# Recognition of a DUF2653 protein by a nanobody

The target was a protein from Priestia belonging to DUF2653, a family of unknown function. The sequence used may represent just one domain of it.

Target sequence: MMEIKFNEQNVHDSVCEYIAYHEKNVSPYEVSVELCTDDFEEFYARVEFGGYEKTIYTKELIEAIHLNLVDKHNFDRNMLKTEVTFAEGEGIIAFVKVERGLSLVK

The binder was a nanobody (VHH) of 117 residues, numbered here sequentially along the chain, with no antibody numbering scheme.

Starting nanobody: QVQLVESGGGLVQSGDSLRLSCTASGRGFSILDLGWYRQAPGKRRELVADIYSDGIEIYADSVKGRFTISRDNTKDTVYLQMNSLKPEDTAVYYCNAFNRRLNLEYWGKGTQVTVSS

Computed backbone of the complex, before any changes:
């Protein structure tokens, strides 16, 4: 069993890639992301691309993180469990638990 | 071609801390995925921690909360800070580097860590 830590930049970049994956004719470099939390400890992102704005919430943040791991690192989407959280001095970060990681034994 | 040299192993008491370092020679450190693996006598070599070139950190459950991996690309060095050491952490610790673009893997010679009760 493994745990993966995403720092705030990793979460931010995952959202950029996620938006580019789902939106026609958008590159991740065109996407501006602001990671946010509210008084109820909900996590969300305000996203801007091509003059268009939208908000994505915790479910979509988790999907973005999973997309990064599945597409870039060959993790099994069904084996990922993710918590998005706030850490003092680090910002909005994530922890991913993995039942069977690709590099558990070499 | 990358060569890896570990340092910082030794004999310590249960509950102590130890910091391992691994310095890479060659070009392209910043694009490497780096990690620490360990092998105890009679056991298979297992992942301890990885850090990807983009800074994503990966930990085996047995060490999470106690061990921290980090990298300094200006010194071509990856570190493993090991806190709250236990006798079951006793092993040879190997530095590993992976170049994902070239699909090439490199291993250090290992450094012994021994934790007495």
């Amino acid at each position: 069993m493994m745990e993966i830590k995403f720092n705030e930049q990793n979460v931010h970049d995952s959202v950029c890639e996620y938006i580019a994956y789902h939106e026609k004719n958008v590159s991740p470099y065109e996407v501006s992301v602001e990671l946010c939390t509210d008084d109820f400890e909900e996590f969300y992102a305000r996203v801007e691309f091509g003059g268009y704005e939208k908000t994505i919430y915790t479910k979509e943040l988790i999907e973005a993180i999973h997309l990064n791991l599945v597409d870039k690192h060959n993790f099994d989407r069904n084996m990922l469990k993710t918590e998005v959280t706030f850490a003092e001095g680090e910002g909005i970060i994530a922890f991913v638990k993995v039942e069977r990681g690709l590099s558990l034994v070499k | 071609q990358v060569q890896l040299v570990e340092s910082g192993g030794g004999l310590v008491q249960s509950g102590d801390s130890l910091r391992l370092s691994c310095t890479a020679s060659g070009r392209g450190f910043s694009i490497l995925d780096l990690g620490w693996y360990r092998q105890a006598p009679g056991k298979r070599r297992e992942l301890v921690a990885d850090i990807y070139s983009d800074g994503i950190e990966i930990y085996a459950d047995s060490v999470k909360g106690r061990f921290t991996i980090s990298r300094d690309n200006t010194k071509d060095t990856v570190y493993l800070q090991m806190n709250s050491l236990k006798p079951e952490d006793t092993a040879v610790y190997y530095c590993n580097a992976f170049n994902r673009r070239l699909n090439l893997e490199y291993w250090g010679k290992g450094t012994q860590v021994t934790v007495s009760s």

The site on the target included an N-terminal strand running from M2 to F6, the helical residues N10, K72 and H73, and the C-terminal K106. In the starting complex, the nanobody's CDR2 paired backbone to backbone with that strand and also touched N10 and H73. CDR3 reached target K72, H73 and K106, while framework residues met both ends of the target chain.

All structures and binding effects described here were computed, and none was measured. Each variant carried one change and was compared with its parent, the best design up to that point.

## Y59K

Replacing Y59 in CDR2 with lysine left computed binding about the same. Both residues formed a backbone-to-backbone hydrogen bond with target E3, an interaction that needs no particular side chain. The new positive charge found no salt bridge with E3, and added packing between binder R100 and target H73 brought no clear benefit. The parent kept its tyrosine.

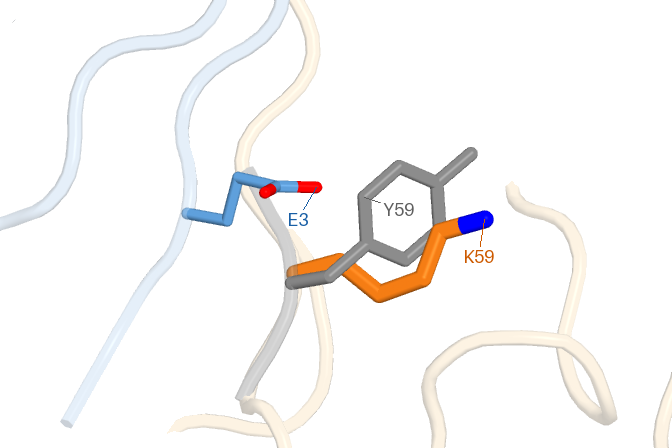
Y59K is shown beside target E3, with the old side chain in gray, the new one in orange and target residues in blue. Dashes in these pictures mark polar contacts in a single prediction; a bond that most other predictions lack is treated as absent in the text.

## E57V

Computed binding went down sharply with E57V. In the parent, this CDR2 glutamate was hydrogen bonded, main chain to main chain, to target K5, but the variant could not be placed on the target with confidence. Valine ordinarily suits a strand and could have made the same bond, so the contacts did not explain the loss. The change was discarded.

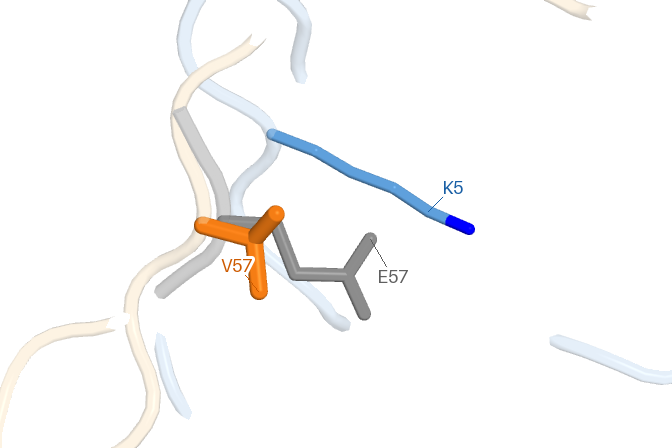
Position 57 is shown with the E57V change, next to target K5.

## R100Y

Tyrosine in place of R100, in CDR3, lowered computed binding. The arginine had hydrogen bonded to target H73 and to the backbone of target K72, whereas the variant had no reliable binding arrangement. A rigid aromatic ring probably could not reproduce the reach of a flexible chain tipped with several hydrogen bond donors. R100 stayed.

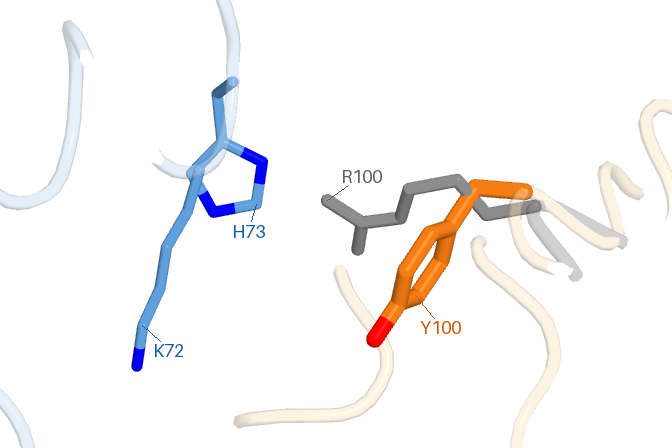
R100Y is drawn with target K72 and H73.

## I58K

The CDR2 change I58K caused a large fall in computed binding. Isoleucine had rested against target M2 and I4, two nonpolar side chains on the same face of the strand. With lysine, the model no longer settled on a convincing complex. A long, charged side chain was presumably a poor match for this greasy patch, and it was not retained.

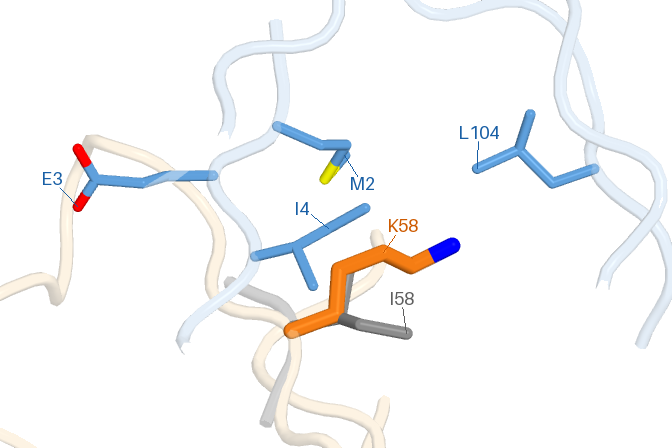
I58K appears among target M2, E3, I4 and L104.

## Y52G

When Y52 in CDR2 became glycine, computed binding dropped steeply. The tyrosine had lain against target H73, and without it the nanobody's placement became uncertain. Glycine removes the whole side chain and makes the backbone more flexible, and either effect could have contributed. The parent was unchanged.

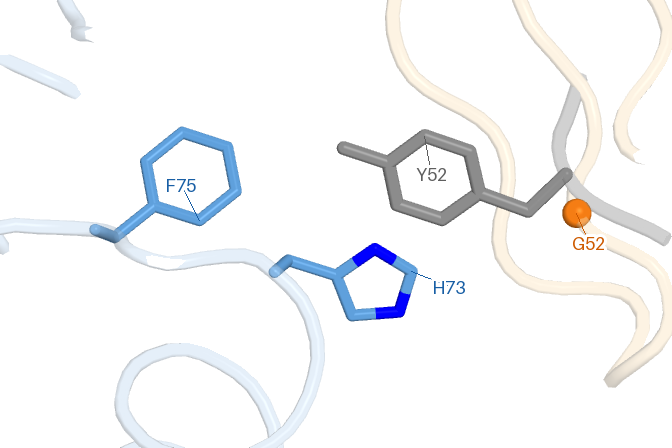
The Y52G change is shown near target H73 and F75.

## I56T

I56T sent computed binding far below that of the parent and was dropped. This CDR2 isoleucine had packed against target F6 and N10, where the strand gives way to a helix, and the variant yielded no trustworthy complex. Threonine keeps the branch at the β-carbon but is smaller and polar, which suggested that branching alone was not enough beside the F6 ring.

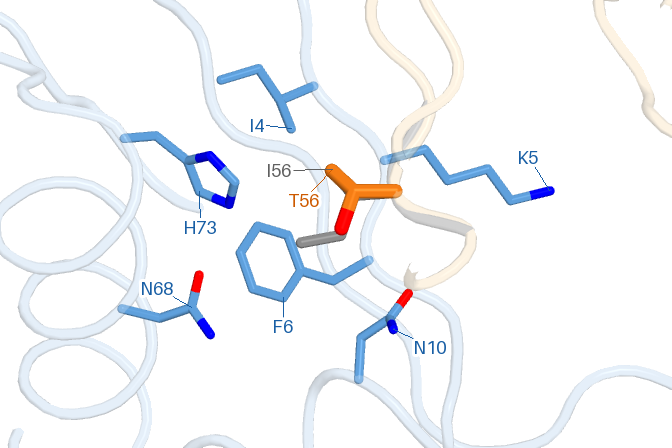
The I56T variant is laid onto the parent's pose, with target residues including F6 and N10.

## I56Y

A tyrosine at the same position, I56Y, also brought computed binding down by a wide margin. The isoleucine's contacts with target F6 and N10 gave way to an uncertain arrangement. Although an aromatic ring can pack well with phenylalanine, this one may have been too bulky for the available space. I56 remained.

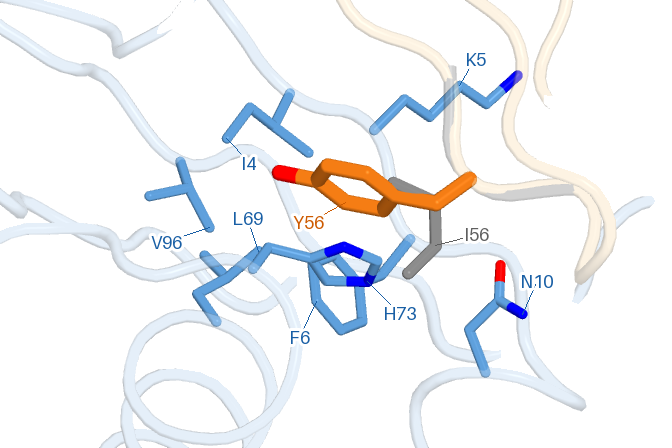
Superimposed on the parent's pose, I56Y is shown with nearby target residues, among them I4, F6, N10 and H73.

## I58V

Computed binding went up when I58 was shortened to valine. The new residue packed against target M2 and I4 just as the old one had, so the contacts alone did not account for the gain. Valine is still nonpolar and β-branched, and having one carbon fewer may have let the paired strands sit together more comfortably. This variant became the parent.

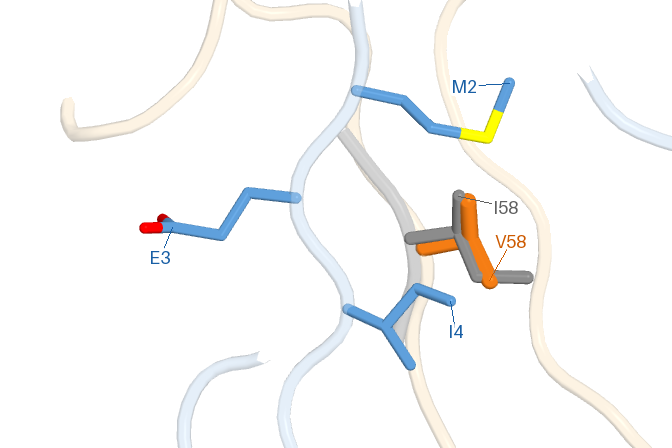
I58V is shown alongside target M2, E3 and I4.

## Y52A

With Y52A, made on the V58 parent, computed binding suffered a large loss. The contact between tyrosine and target H73 was gone, and no dependable complex emerged. Alanine does not loosen the backbone as glycine does, so the missing ring was the likelier cause in both variants. The change was set aside.

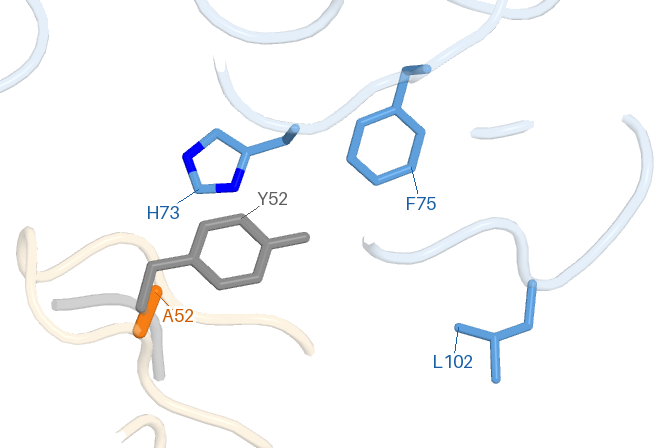
Y52A is drawn with target H73, F75 and L102.

## E57L

Leucine at position 57, E57L, raised computed binding. It preserved the glutamate's backbone hydrogen bond with target K5 and added packing against that residue. Lysine has a long hydrocarbon stem beneath its charge, which can offer a good surface to a nonpolar neighbor. Leucine may have reached it where the shorter valine could not, although the two were tested on different parents. L57 was carried forward with V58.

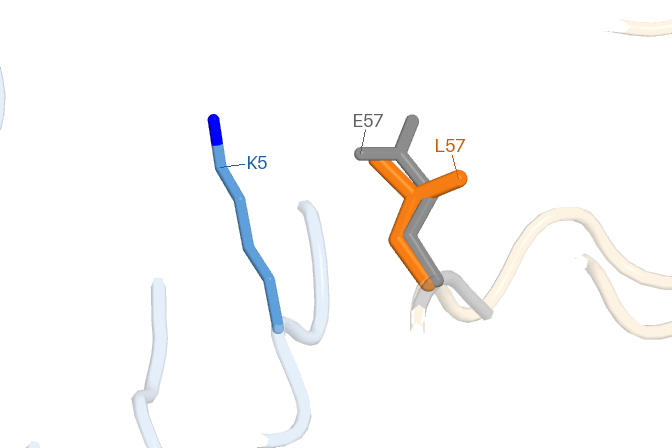
E57L is shown next to target K5.

## R100K

The conservative change R100K reduced computed binding. In the current parent, the arginine packed against target H73, while the lysine only grazed target K72. Since both side chains are positive, charge alone appeared insufficient, and the broad, flat guanidinium group probably suited the histidine better. The arginine was kept.

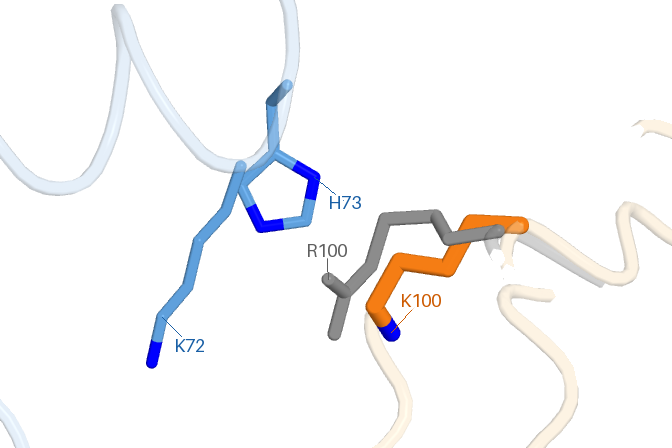
Target K72 and H73 are drawn beside the R100K change.

## R100S

Computed binding also went down with R100S. Arginine's packing on target H73 was lost, and serine made no lasting contact with the target, most likely because it was too short to span the gap. This change was not adopted either.

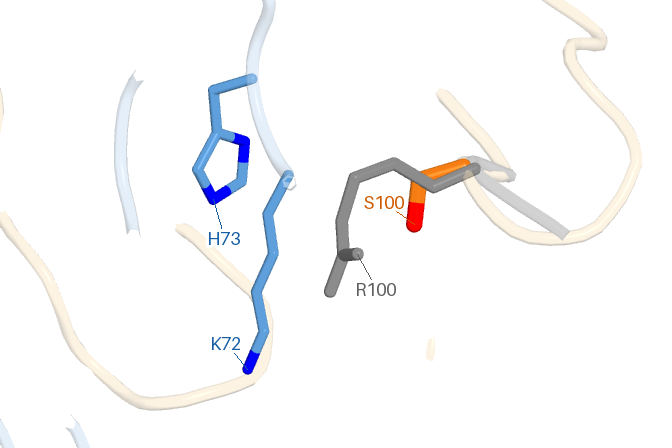
R100S is viewed together with target K72 and H73.

## Y52L

Y52L produced a steep decline in computed binding. Where tyrosine had met target H73, leucine left the complex without a well-defined geometry. Nonpolar bulk evidently did not replace the ring, perhaps because a branched aliphatic group cannot present a flat face to histidine. The parent retained Y52.

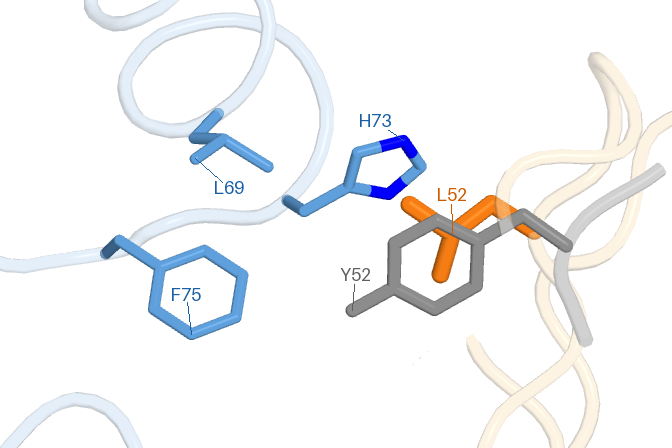
Y52L is shown with target L69, H73 and F75.

## I56M

Methionine in place of I56 cut computed binding severely, and the change was abandoned. The parent's packing on target F6 and N10 was not recovered in any reliable model. Methionine is nonpolar and close to isoleucine in volume, but it is unbranched and more flexible. Together with threonine and tyrosine, it pointed to a site selective for shape as well as hydrophobicity.

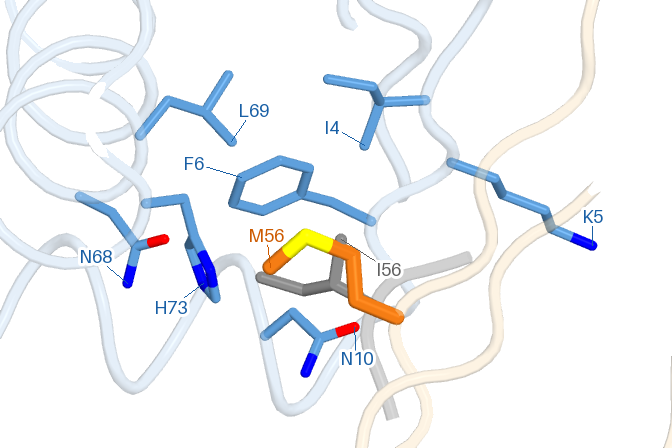
I56M appears among target residues including F6, N10, L69 and H73.

## V58L

Exchanging V58 for leucine took computed binding down a long way. Valine had fitted against target M2 and I4, but the leucine variant could not be positioned with any certainty. Leucine has the same atoms as the original isoleucine, with the branch one carbon farther out. The series thus suggested a preference for a compact, β-branched side chain, and V58 stayed.

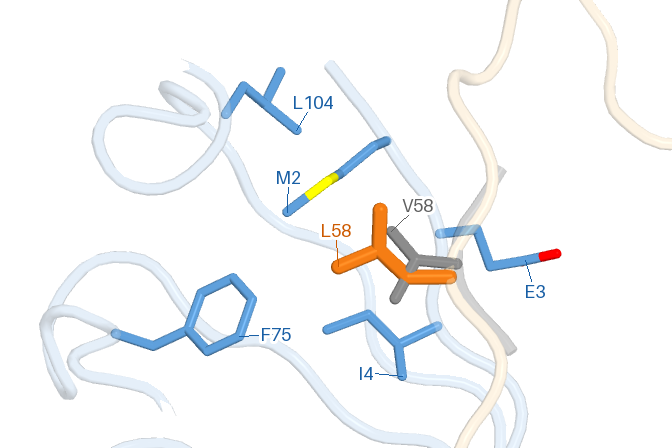
V58L is drawn with target M2, E3, I4, F75 and L104.

## Y52F

Removing only the hydroxyl of Y52, through Y52F, lowered computed binding. Phenylalanine still packed against target H73, and binder F98 gained a contact with target K106. The loss was milder than with glycine, alanine or leucine, consistent with the ring doing much of the work. No hydrogen bond had been seen for the hydroxyl, so its contribution remained unexplained. Tyrosine was retained.

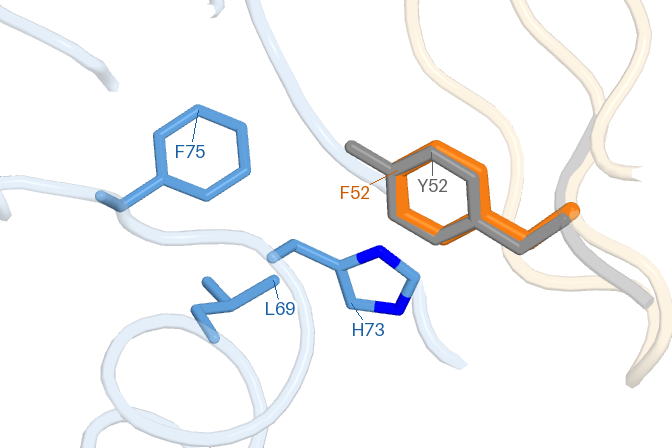
The Y52F change is shown beside target L69, H73 and F75.

## D54S

Computed binding rose with the CDR2 change D54S. Aspartate and serine each hydrogen bonded to target N10 through the binder's backbone, so no new contact accounted for the rise. A small, neutral side chain may have been less costly to shield from water than a carboxylate, or may have suited the turn better. S54 joined L57 and V58 in the parent.

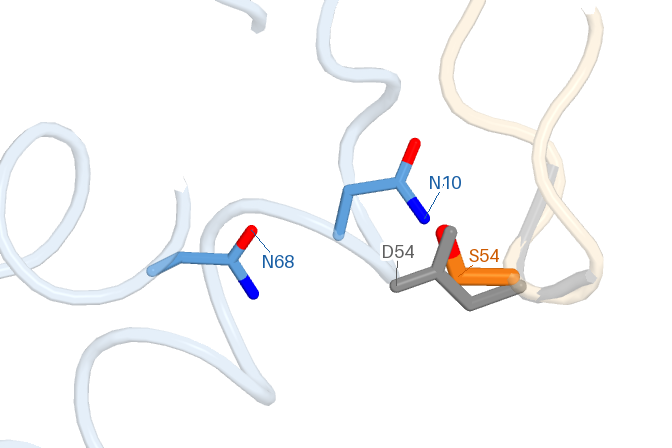
D54S is shown near target N10 and N68.

## E105D

Shortening E105 in CDR3 to aspartate made no appreciable difference to computed binding. The glutamate had packed against target K106, whereas aspartate formed a salt bridge with it, and binder W107 also came into contact with that lysine. An ion pair at a chain terminus may be too exposed and mobile to add much. The parent kept E105.

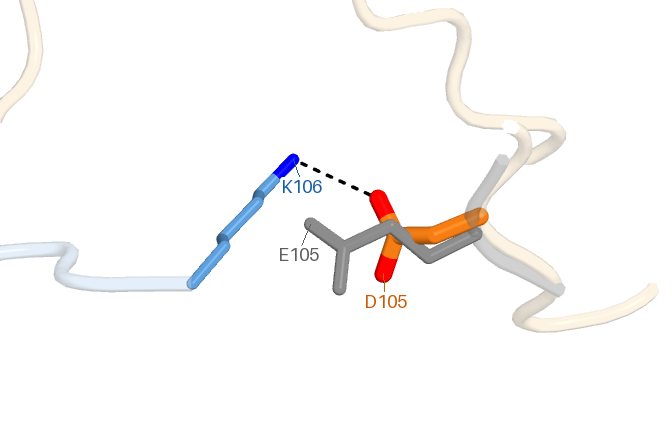
E105D is drawn beside target K106.

## The resulting design

The best design combined D54S, E57L and I58V, all in CDR2. Its computed binding was far above that of the starting nanobody, and its interface was predicted with confidence.

Final nanobody: QVQLVESGGGLVQSGDSLRLSCTASGRGFSILDLGWYRQAPGKRRELVADIYSSGILVYADSVKGRFTISRDNTKDTVYLQMNSLKPEDTAVYYCNAFNRRLNLEYWGKGTQVTVSS

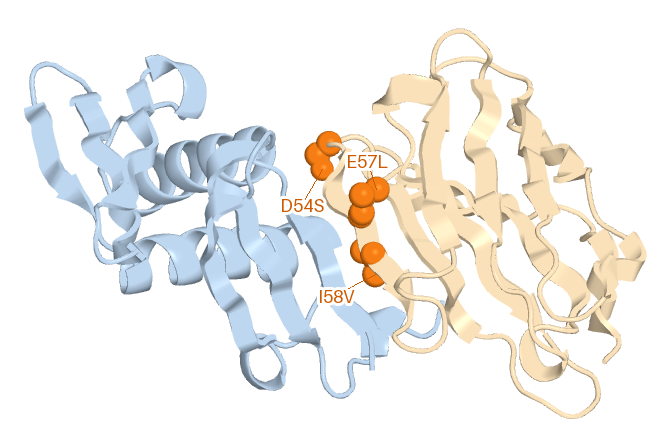
The whole final complex is shown with the target in pale blue, the binder in pale orange and the side chains that differ from the start as orange spheres.

## What the target asks of a binder

The predictions favored a CDR2 that paired with the target's N-terminal strand, through backbone hydrogen bonds from binder positions 57 and 59 to target K5 and E3. Closely fitting nonpolar side chains accompanied this pairing: isoleucine at 56 against target F6 and N10, leucine at 57 along target K5, and valine at 58 against target M2 and I4. Target H73 was best served by tyrosine at binder position 52 and arginine at 100. Beside target N10, serine was preferred to aspartate at 54. Positions 59 and 105 were more forgiving, at least toward lysine and aspartate respectively.

The models argued against losing the ring at 52, replacing the arginine at 100, placing valine at 57, or putting lysine or leucine at 58. At 56, smaller, larger and more flexible replacements all fared badly. Across the core of this interface, predicted binding appeared to depend on the exact shape of a side chain, and hydrophobicity or charge alone was a poor guide.